Antibody side chains at the surface of a HicB-like antitoxin domain

The surface that the binder covers combines a helical face, where isoleucines lie beside an aspartate and a histidine, with a neighboring acidic stretch and the tyrosine that ends the sequence. It belongs to a HicB-like antitoxin domain-containing protein from Lactobacillaceae, and the binder is an antibody Fv. All structures and binding outcomes here are computed predictions, not laboratory measurements.

Target sequence: MEKNEVAYPAVIKQDKGQTVIHFPDLPDADVTDADEQRARLRAKIGLAIIIIDLESHYEPVPKPSSLQSVQNRLGKGAQVEMIETDLSQY

Starting design: VH: QVQLVQSGAEVKKPGSSVKVSCKASGGRLHLYIVSWVRQAPGQGLEYLGWIMQLLGSLKYNEKFKGRVTITADKSTSTAYMELSSLRSEDTAVYYCARYLYSFAPGLTRGAYWGQGTMVTVSS VL: DVVMTQSPLSLPVTLGQPASISCRSSQSVDESDPDNGLYWFQQRPGQSPRRLIYKISNRDSGVPDRFSGSGSGTDFTLKISRVEAEDVGVYYCMQVYNGDWTFGQGTKLEIK

Predicted complex (target, then binder):
């Protein structure tokens, strides 16, 4: 089975002892978790689940914004990363 | 497009068990929460429990005290609910439903329901 | 244990007129908790239930905009702005609290 990798920019911040991961293009994939590594794992899982659900209902999947455009909108202090997930593994 | 197809009606004797299946026509049921709800004739809705197979999560209504077992089979996209030690008051239509659970606060999406399975418990 | 109380239990309504169904919970709804929430379901005669409203006020896909949900704390309302013949059925509120689902008793909406 071939890989089906997708990547979306996400904003990562700490808030009240929680790691918050926000996807500007797909907010339904957002995660809040006390453990950063678990938050990052759940972000990959959530991203895949949301995209697979949209596709199964023939709904449009928003195209990922560029990392740079999200960074520019939020300013130099914001932590923005591309989060990648492989849809074929789900 | 998504359809949940449940197994057929059953007539059972008191003290026996019943196992109802719920198959997703589009596959990938393991990515969703699958819940089980029943409705006795002329009565309201009553929750039995749910499973989220991908995350290994499971919840039962404590009212049933271990009489309910919920399982799922990823390879066939089928969830199962088994109710043991049947009594006449367990006569009901049993429904499965799936819904998307996200890790995001305050959001869930889309619910799809099976057609229902009538289980009649009589001596 | 969560207790959900609906009123009225029977609701005869004239076509084209508004309808309002009240739901009260013994447990306050905390919208900030992803495992908690308040939901509304419709069951037409002879059919499986259908979710109308999730998380107090959000309509599910395909639900007409004449349906609206509101409320906070322990008191919630489902409103139908103009009742149509297809709205006949039983309406349930339901709370999810710590993963457990609790349904109200149901409100039977009929055209008089």
């Amino acid at each position: 089975m071939e890989k089906n990798e997708v990547a979306y920019p996400a904003v990562i911040k700490q808030d009240k002892g929680q790691t918050v991961i926000h996807f500007p293009d797909l907010p339904d994939a957002d995660v809040t978790d006390a453990d950063e590594q678990r938050a990052r794992l759940r972000a990959k899982i959530g991203l895949a689940i949301i995209i697979i659900d949209l596709e199964s209902h023939y709904e449009p999947v928003p195209k990922p914004s560029s990392l740079q455009s999200v960074q520019n909108r939020l300013g130099k202090g914001a932590q923005v990363e591309m989060i990648e997930t492989d849809l074929s593994q789900y | 497009q998504v359809q949940l197809v449940q197994s057929g009606a059953e007539v059972k004797k008191p003290g026996s068990s019943v196992k109802v299946s719920c198959k997703a026509s589009g596959g990938r049921l393991h990515l969703y929460i699958v819940s089980w709800v029943r409705q006795a004739p002329g009565q309201g809705l009553e929750y039995l429990g749910w499973i989220m197979q991908l995350l290994g999560s499971l919840k039962y209504n404590e009212k049933f005290k271990g009489r309910v077992t919920i399982t799922a089979d990823k390879s066939t996209s089928t969830a199962y609910m088994e109710l043991s030690s049947l009594r006449s008051e367990d006569t009901a239509v049993y429904y499965c439903a799936r819904y998307l659970y996200s890790f995001a606060p305050g959001l869930t999406r889309g619910a799809y329901w099976g057609q229902g399975t009538m289980v009649t418990v009589s001596s | 244990d969560v207790v959900m109380t609906q009123s009225p239990l029977s609701l005869p309504v004239t076509l084209g007129q508004p309808a309002s169904i009240s739901c009260r919970s013994s447990q306050s709804v905390d919208e900030s908790d992803p495992d908690n929430g308040l939901y509304w379901f419709q069951q037409r005669p002879g059919q499986s239930p259908r979710r109308l409203i999730y998380k107090i006020s959000n309509r599910d896909s395909g639900v007409p905009d004449r349906f609206s949900g509101s409320g906070s704390g322990t008191d919630f309302t489902l409103k139908i702005s103009r009742v149509e013949a297809e709205d006949v059925g039983v309406y349930y509120c339901m709370q999810v609290y710590n993963g457990d689902w609790t349904f109200g008793q149901g409100t039977k909406l009929e055209i008089k």

Numbering runs sequentially along each chain and follows no antibody scheme. Binder residues are marked VH or VL, and unmarked residues belong to the target. Each mutant is made from and compared with the reference, the best design so far, which is initially the starting design.

The first mutant has aspartate in place of VH Leu100, which rests against Ile50 and Asp53, and histidine in place of VH Tyr112, which hydrogen-bonds to His57. The takeaway for this pair is that predicted binding deteriorates sharply. No reliable bound arrangement emerges. A carboxylate beside Asp53 may be repelled, but the effects of the two swaps cannot be separated.

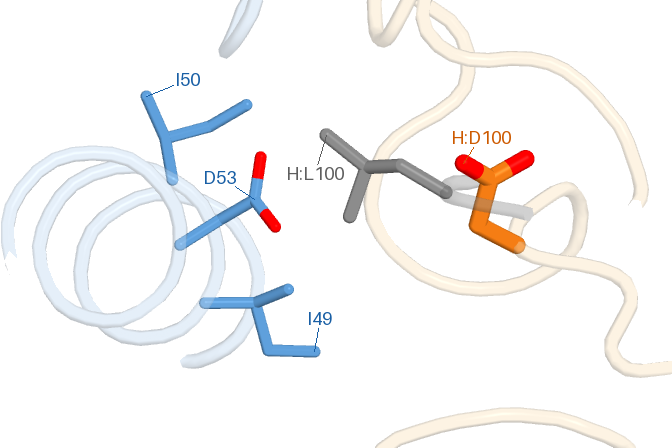
Aspartate in place of VH Leu100 is shown with Ile49, Ile50 and Asp53, with the old side chain gray, the new one orange and target residues blue. Each close-up shows one of several predicted models, with close polar atoms joined by dashes; some don't hold up in repeat predictions, and the text doesn't count them.

Leucine in place of VL Gly99 changes a CDR-L3 position with no consistent target contact. Applied to this binder, the swap is predicted to be roughly neutral, and it is not kept. The leucine does not engage the target either. Elsewhere, VH Arg109 gains a salt bridge to Asp53 and VH Leu31 loses touch with Tyr90.

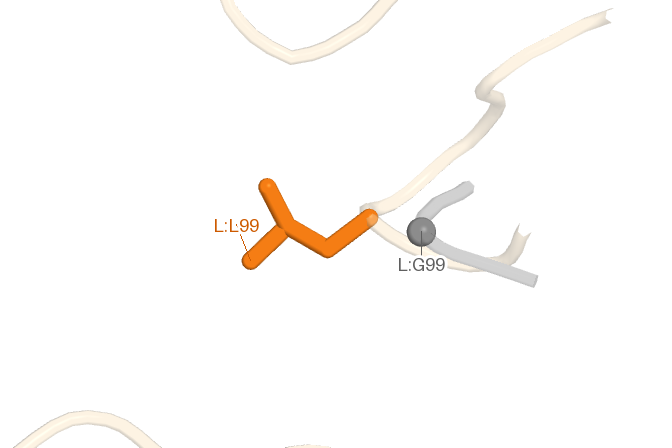
Leucine in place of VL Gly99 is shown, with no target residue near enough to draw.

Methionine in place of VH Phe103 alters a CDR-H3 residue that nestles among Val31, Arg42, Ile45 and Gly46. All told, this mutant is predicted to bind far more weakly. Methionine reaches only Arg42 and Ile45, and the salt bridge from VH Arg109 to Asp28 disappears. A flexible chain probably fills this site less well than a broad, rigid ring.

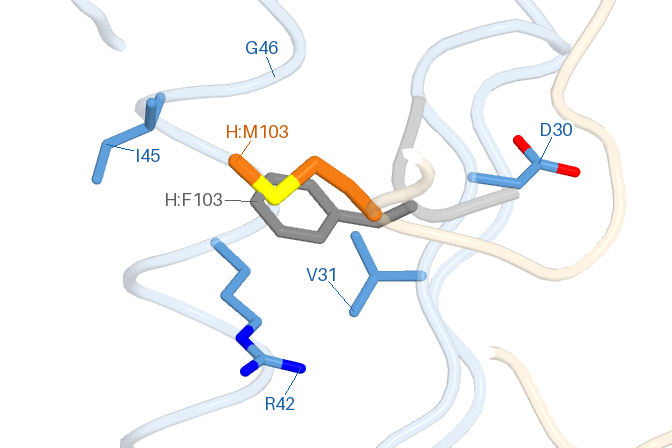
Methionine in place of VH Phe103 appears with Val31, Arg42, Ile45 and Gly46.

Isoleucine in place of VH Leu31 reshapes a CDR-H1 side chain lying against Ile52 and Tyr90. As modeled, it appears to leave binding essentially unaffected, and the reference stands. Isoleucine keeps Ile52 but gives up Tyr90, suggesting that the tyrosine contact from this position is dispensable.

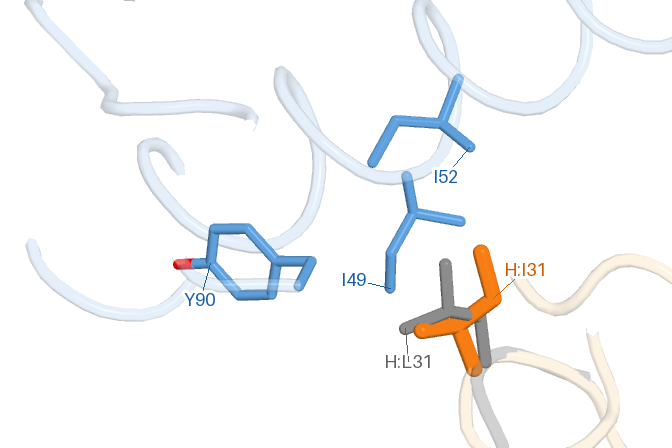
Isoleucine in place of VH Leu31 is drawn with Ile49, Ile52 and Tyr90.

The next mutant puts arginine in place of VH Phe103, the ring against Val31, Arg42, Ile45 and Gly46, and valine in place of VH Arg109, the salt-bridge partner of Asp28. After these swaps, the binder is expected to hold the target far more loosely than the reference does. It cannot be placed on the target with confidence. A positive charge near Arg42 and the removal of an ion pair could each contribute.

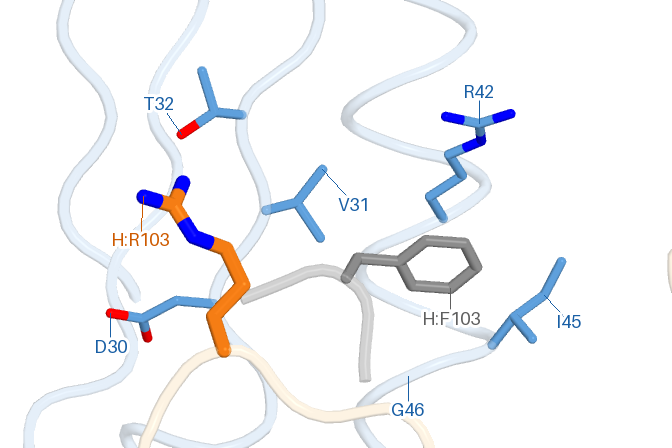
Arginine in place of VH Phe103 is overlaid on the reference pose near Val31, Arg42, Ile45 and Gly46.

Aspartate in place of VH Leu107 changes a CDR-H3 residue that makes no lasting contact with the target. The computed takeaway is that binding deteriorates greatly. The complex has no dependable geometry, so contacts do not explain the loss. Repulsion from nearby Asp28 or an altered loop shape is possible.

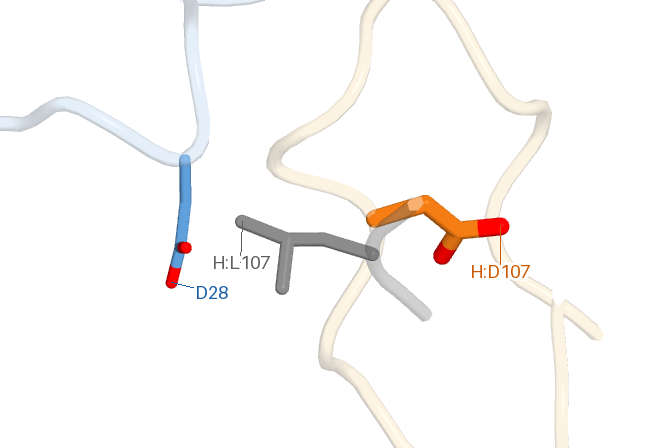
Aspartate in place of VH Leu107 is shown with Asp28.

Isoleucine in place of VH Leu31, which touches Ile52 and Tyr90, now accompanies tyrosine in place of VH Ser102, which grazes Asp28. All told, the modeled mutant binds much more weakly. The isoleucine meets Ile49 and Ile52, the tyrosine presses on Asp28 and Ile50 and hydrogen-bonds to the Asp28 backbone, and VH Arg109 gains a salt bridge to Asp53. However, VH Phe103 loses Val31 and Gly46, and VH Ala104 loses its backbone bond to Asp30. Since the isoleucine alone is neutral, the likelier cause is the bulky tyrosine displacing its loop neighbors.

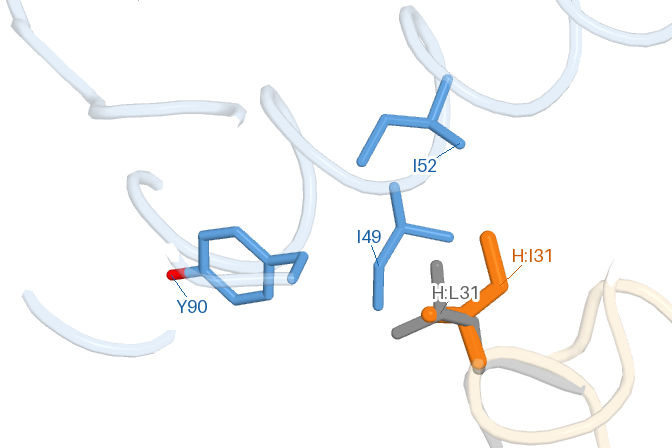
This mutant's isoleucine in place of VH Leu31 appears with Ile49, Ile52 and Tyr90.

Glycine in place of VH Arg28, which touches Ile52 and hydrogen-bonds to the Tyr90 backbone, is paired with glutamate in place of VH Leu100, the neighbor of Ile50 and Asp53. The modeled combination appears to impair binding severely. No trustworthy pose results. Both mutants with an acid at VH position 100 fare poorly, consistent with repulsion by Asp53, although each carries a second swap.

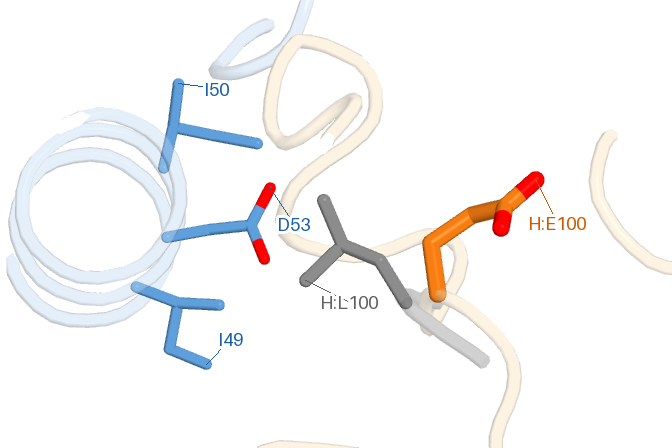
Glutamate in place of VH Leu100 is overlaid on the reference pose with Ile49, Ile50 and Asp53.

Aspartate in place of VH Tyr32 replaces a CDR-H1 side chain that leans on Asp53 and hydrogen-bonds to it. After this swap, the predicted hold on the target is far looser than that of the reference. The binder's placement becomes uncertain, plausibly because a hydrogen-bond donor has given way to a charge that repels Asp53.

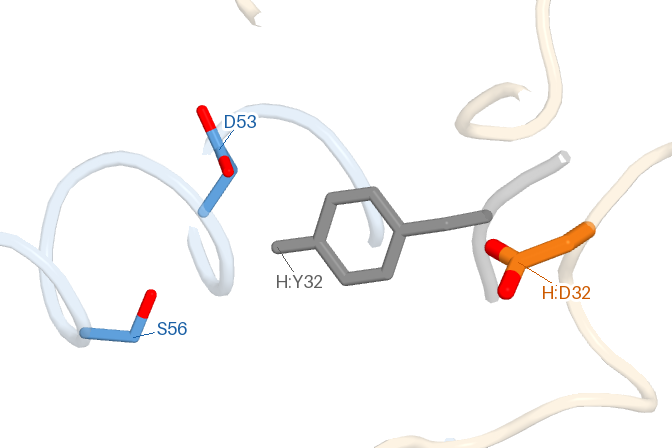
Aspartate in place of VH Tyr32 is drawn with Asp53 and Ser56.

Glutamine in place of VH Tyr32 exchanges the same partner of Asp53 for a neutral amide. The takeaway is that predicted binding deteriorates, though less than with aspartate. Glutamine only brushes Asp53. It avoids charge repulsion but apparently cannot reproduce the tyrosine's reach and packing.

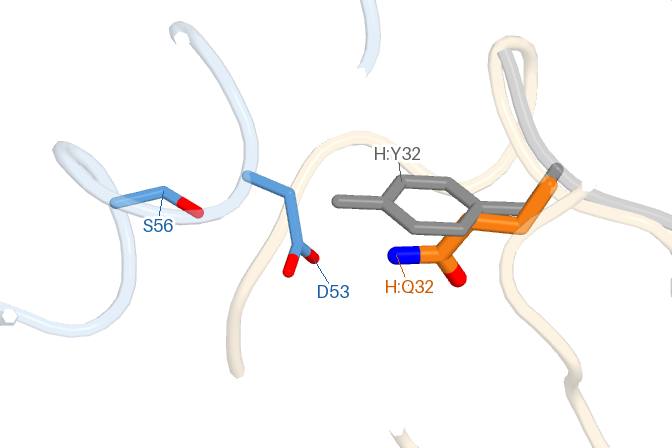
Glutamine in place of VH Tyr32 is shown with Asp53 and Ser56.

Serine in place of VH Tyr112 shortens the CDR-H3 side chain that hydrogen-bonds to His57. Applied to this binder, the swap is predicted to be detrimental. Serine makes no stable target contact, and framework residue VH Val2 also parts from His57. The hydroxyl seems to need the ring to carry it within reach.

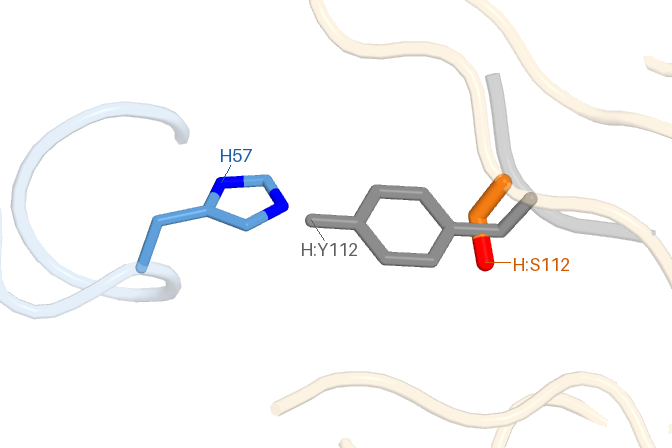
Serine in place of VH Tyr112 appears with His57.

Asparagine in place of VH Arg98 alters a CDR-H3 residue that forms a salt bridge with Asp53. All told, the mutant is expected to bind more weakly. Asparagine has no persistent target contact, while VH Arg109 adds packing against Asp28. The short, neutral amide probably lacks both the length and the charge to pair with Asp53.

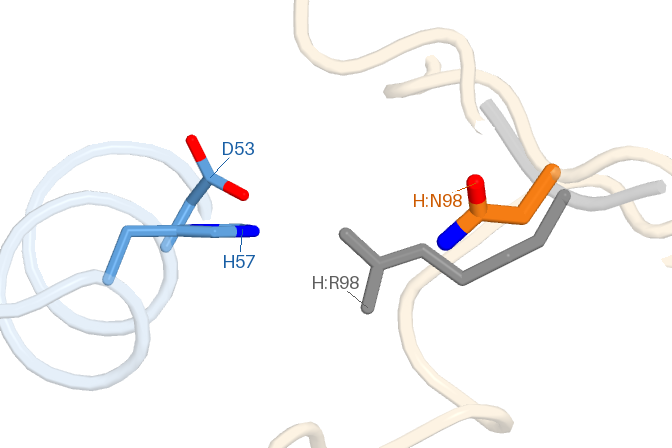
Asparagine in place of VH Arg98 is drawn with Asp53 and His57.

Tryptophan in place of VH Leu54, a CDR-H2 contact of Ile49 and Tyr90, comes with arginine in place of VH Ala104, which sits on Asp30 and shares a backbone hydrogen bond with it. As modeled, the pair appears to impair binding greatly. Tryptophan keeps Tyr90 but trades Ile49 for Ile45. The new arginine still touches Asp30 but bonds to the Pro27 backbone instead, and VH Arg109 gains a salt bridge to Asp53. Either larger side chain could disturb the fit.

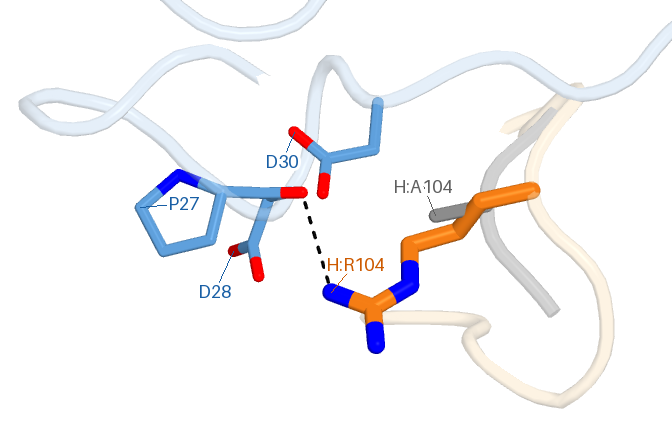
Arginine in place of VH Ala104 is shown with Pro27, Asp28 and Asp30.

Another mutant has tyrosine in place of VH Leu31, which contacts Ile52 and Tyr90, and valine in place of VH Tyr112, the partner of His57. After both swaps, the computed hold is much looser than that of the reference. The new tyrosine keeps the leucine's contacts and adds Ile49, but valine does not engage the target. VH Val2, VH Arg28 and VH Tyr32 lose their packing against His57, Ile52 and Asp53, respectively. Losing the His57 bond probably contributes, as with serine, though the added bulk in CDR-H1 may too.

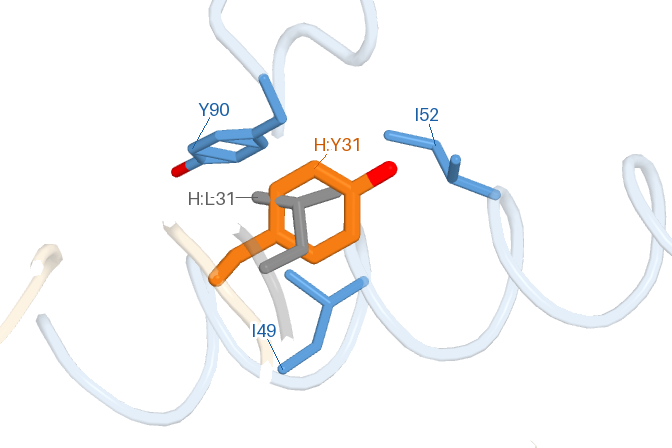
Tyrosine in place of VH Leu31 appears with Ile49, Ile52 and Tyr90.

Alanine in place of VH Ser102 removes the hydroxyl from a residue that grazes Asp28. Applied to this binder, the swap is predicted to be beneficial, and this mutant becomes the reference. Alanine only skims Asp28 and Ile50, so contacts explain little. A small nonpolar group may suit the edge of Ile50 without the crowding suspected for tyrosine.

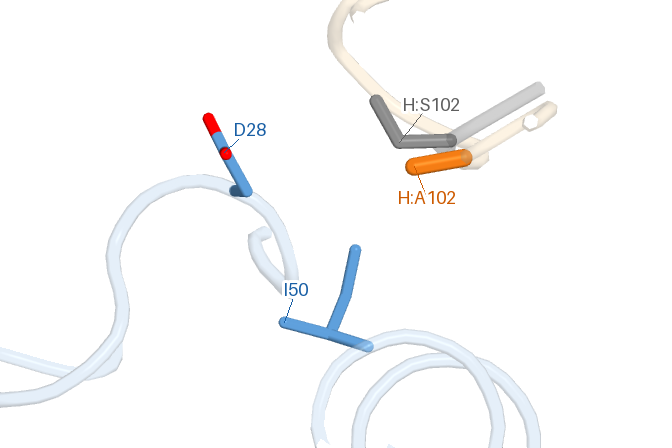
Alanine in place of VH Ser102 is drawn with Asp28 and Ile50.

With VH Ala102 retained, the next mutant has histidine in place of VH Pro105, which lightly touches Asp28, and asparagine in place of VH Gly110, which has no regular target contact. All told, it is predicted to bind more strongly, and both swaps are kept. Histidine lies against Asp28 and hydrogen-bonds to the Pro27 backbone, while asparagine hydrogen-bonds to Asp53 and rests on His57. VH Ala104 also reaches Val31, although hydrogen bonds from VH Arg28 to the Tyr90 backbone and from VH Arg98 to His57 are lost. The new contacts plausibly outweigh these losses, but neither swap can be credited alone.

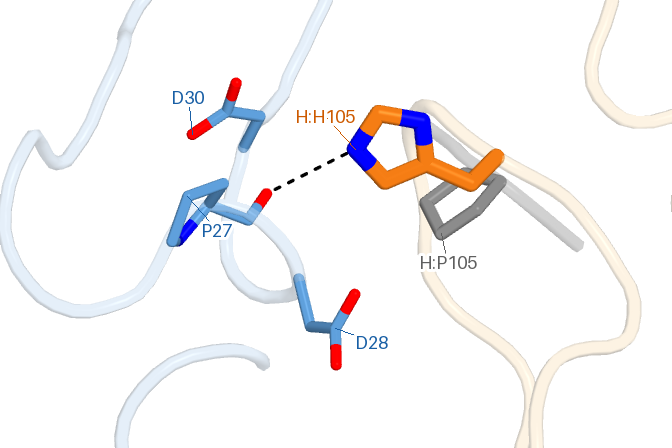
Histidine in place of VH Pro105 is shown with Pro27, Asp28 and Asp30.

The best design overall carries VH Ala102, VH His105 and VH Asn110, all in CDR-H3. Its interface is confidently modeled, and its predicted binding is far better than that of the starting design.

Final design: VH: QVQLVQSGAEVKKPGSSVKVSCKASGGRLHLYIVSWVRQAPGQGLEYLGWIMQLLGSLKYNEKFKGRVTITADKSTSTAYMELSSLRSEDTAVYYCARYLYAFAHGLTRNAYWGQGTMVTVSS VL: DVVMTQSPLSLPVTLGQPASISCRSSQSVDESDPDNGLYWFQQRPGQSPRRLIYKISNRDSGVPDRFSGSGSGTDFTLKISRVEAEDVGVYYCMQVYNGDWTFGQGTKLEIK

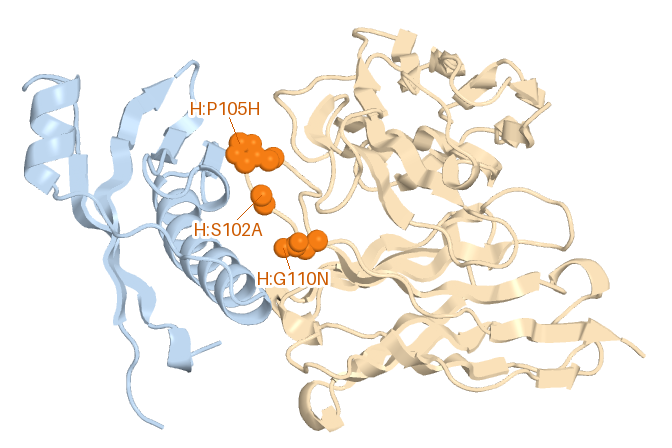
The final complex is shown with the target pale blue, the binder pale orange and the side chains that differ from the start as orange spheres.

The predictions favor an interface carried by VH, with an aromatic ring at VH Phe103 against Val31, Arg42, Ile45 and Gly46. Asp53 is best served by the long hydrogen-bond donor VH Tyr32 and the positive charge of VH Arg98, and His57 by the reach of VH Tyr112. Aliphatic side chains at VH positions 31, 54 and 100 cover the helical isoleucines, with leucine or isoleucine acceptable at the first, and small alanine is preferred at VH position 102. Evidence from paired swaps also supports polar VH His105 and VH Asn110 together, and keeping VH Ala104 against Asp30 and VH Arg109 against Asp28. The predictions disfavor new acids near the target's aspartates, shorter partners for Asp53 and His57, and probably bulk at VH positions 102 and 104, even where it adds contacts of its own.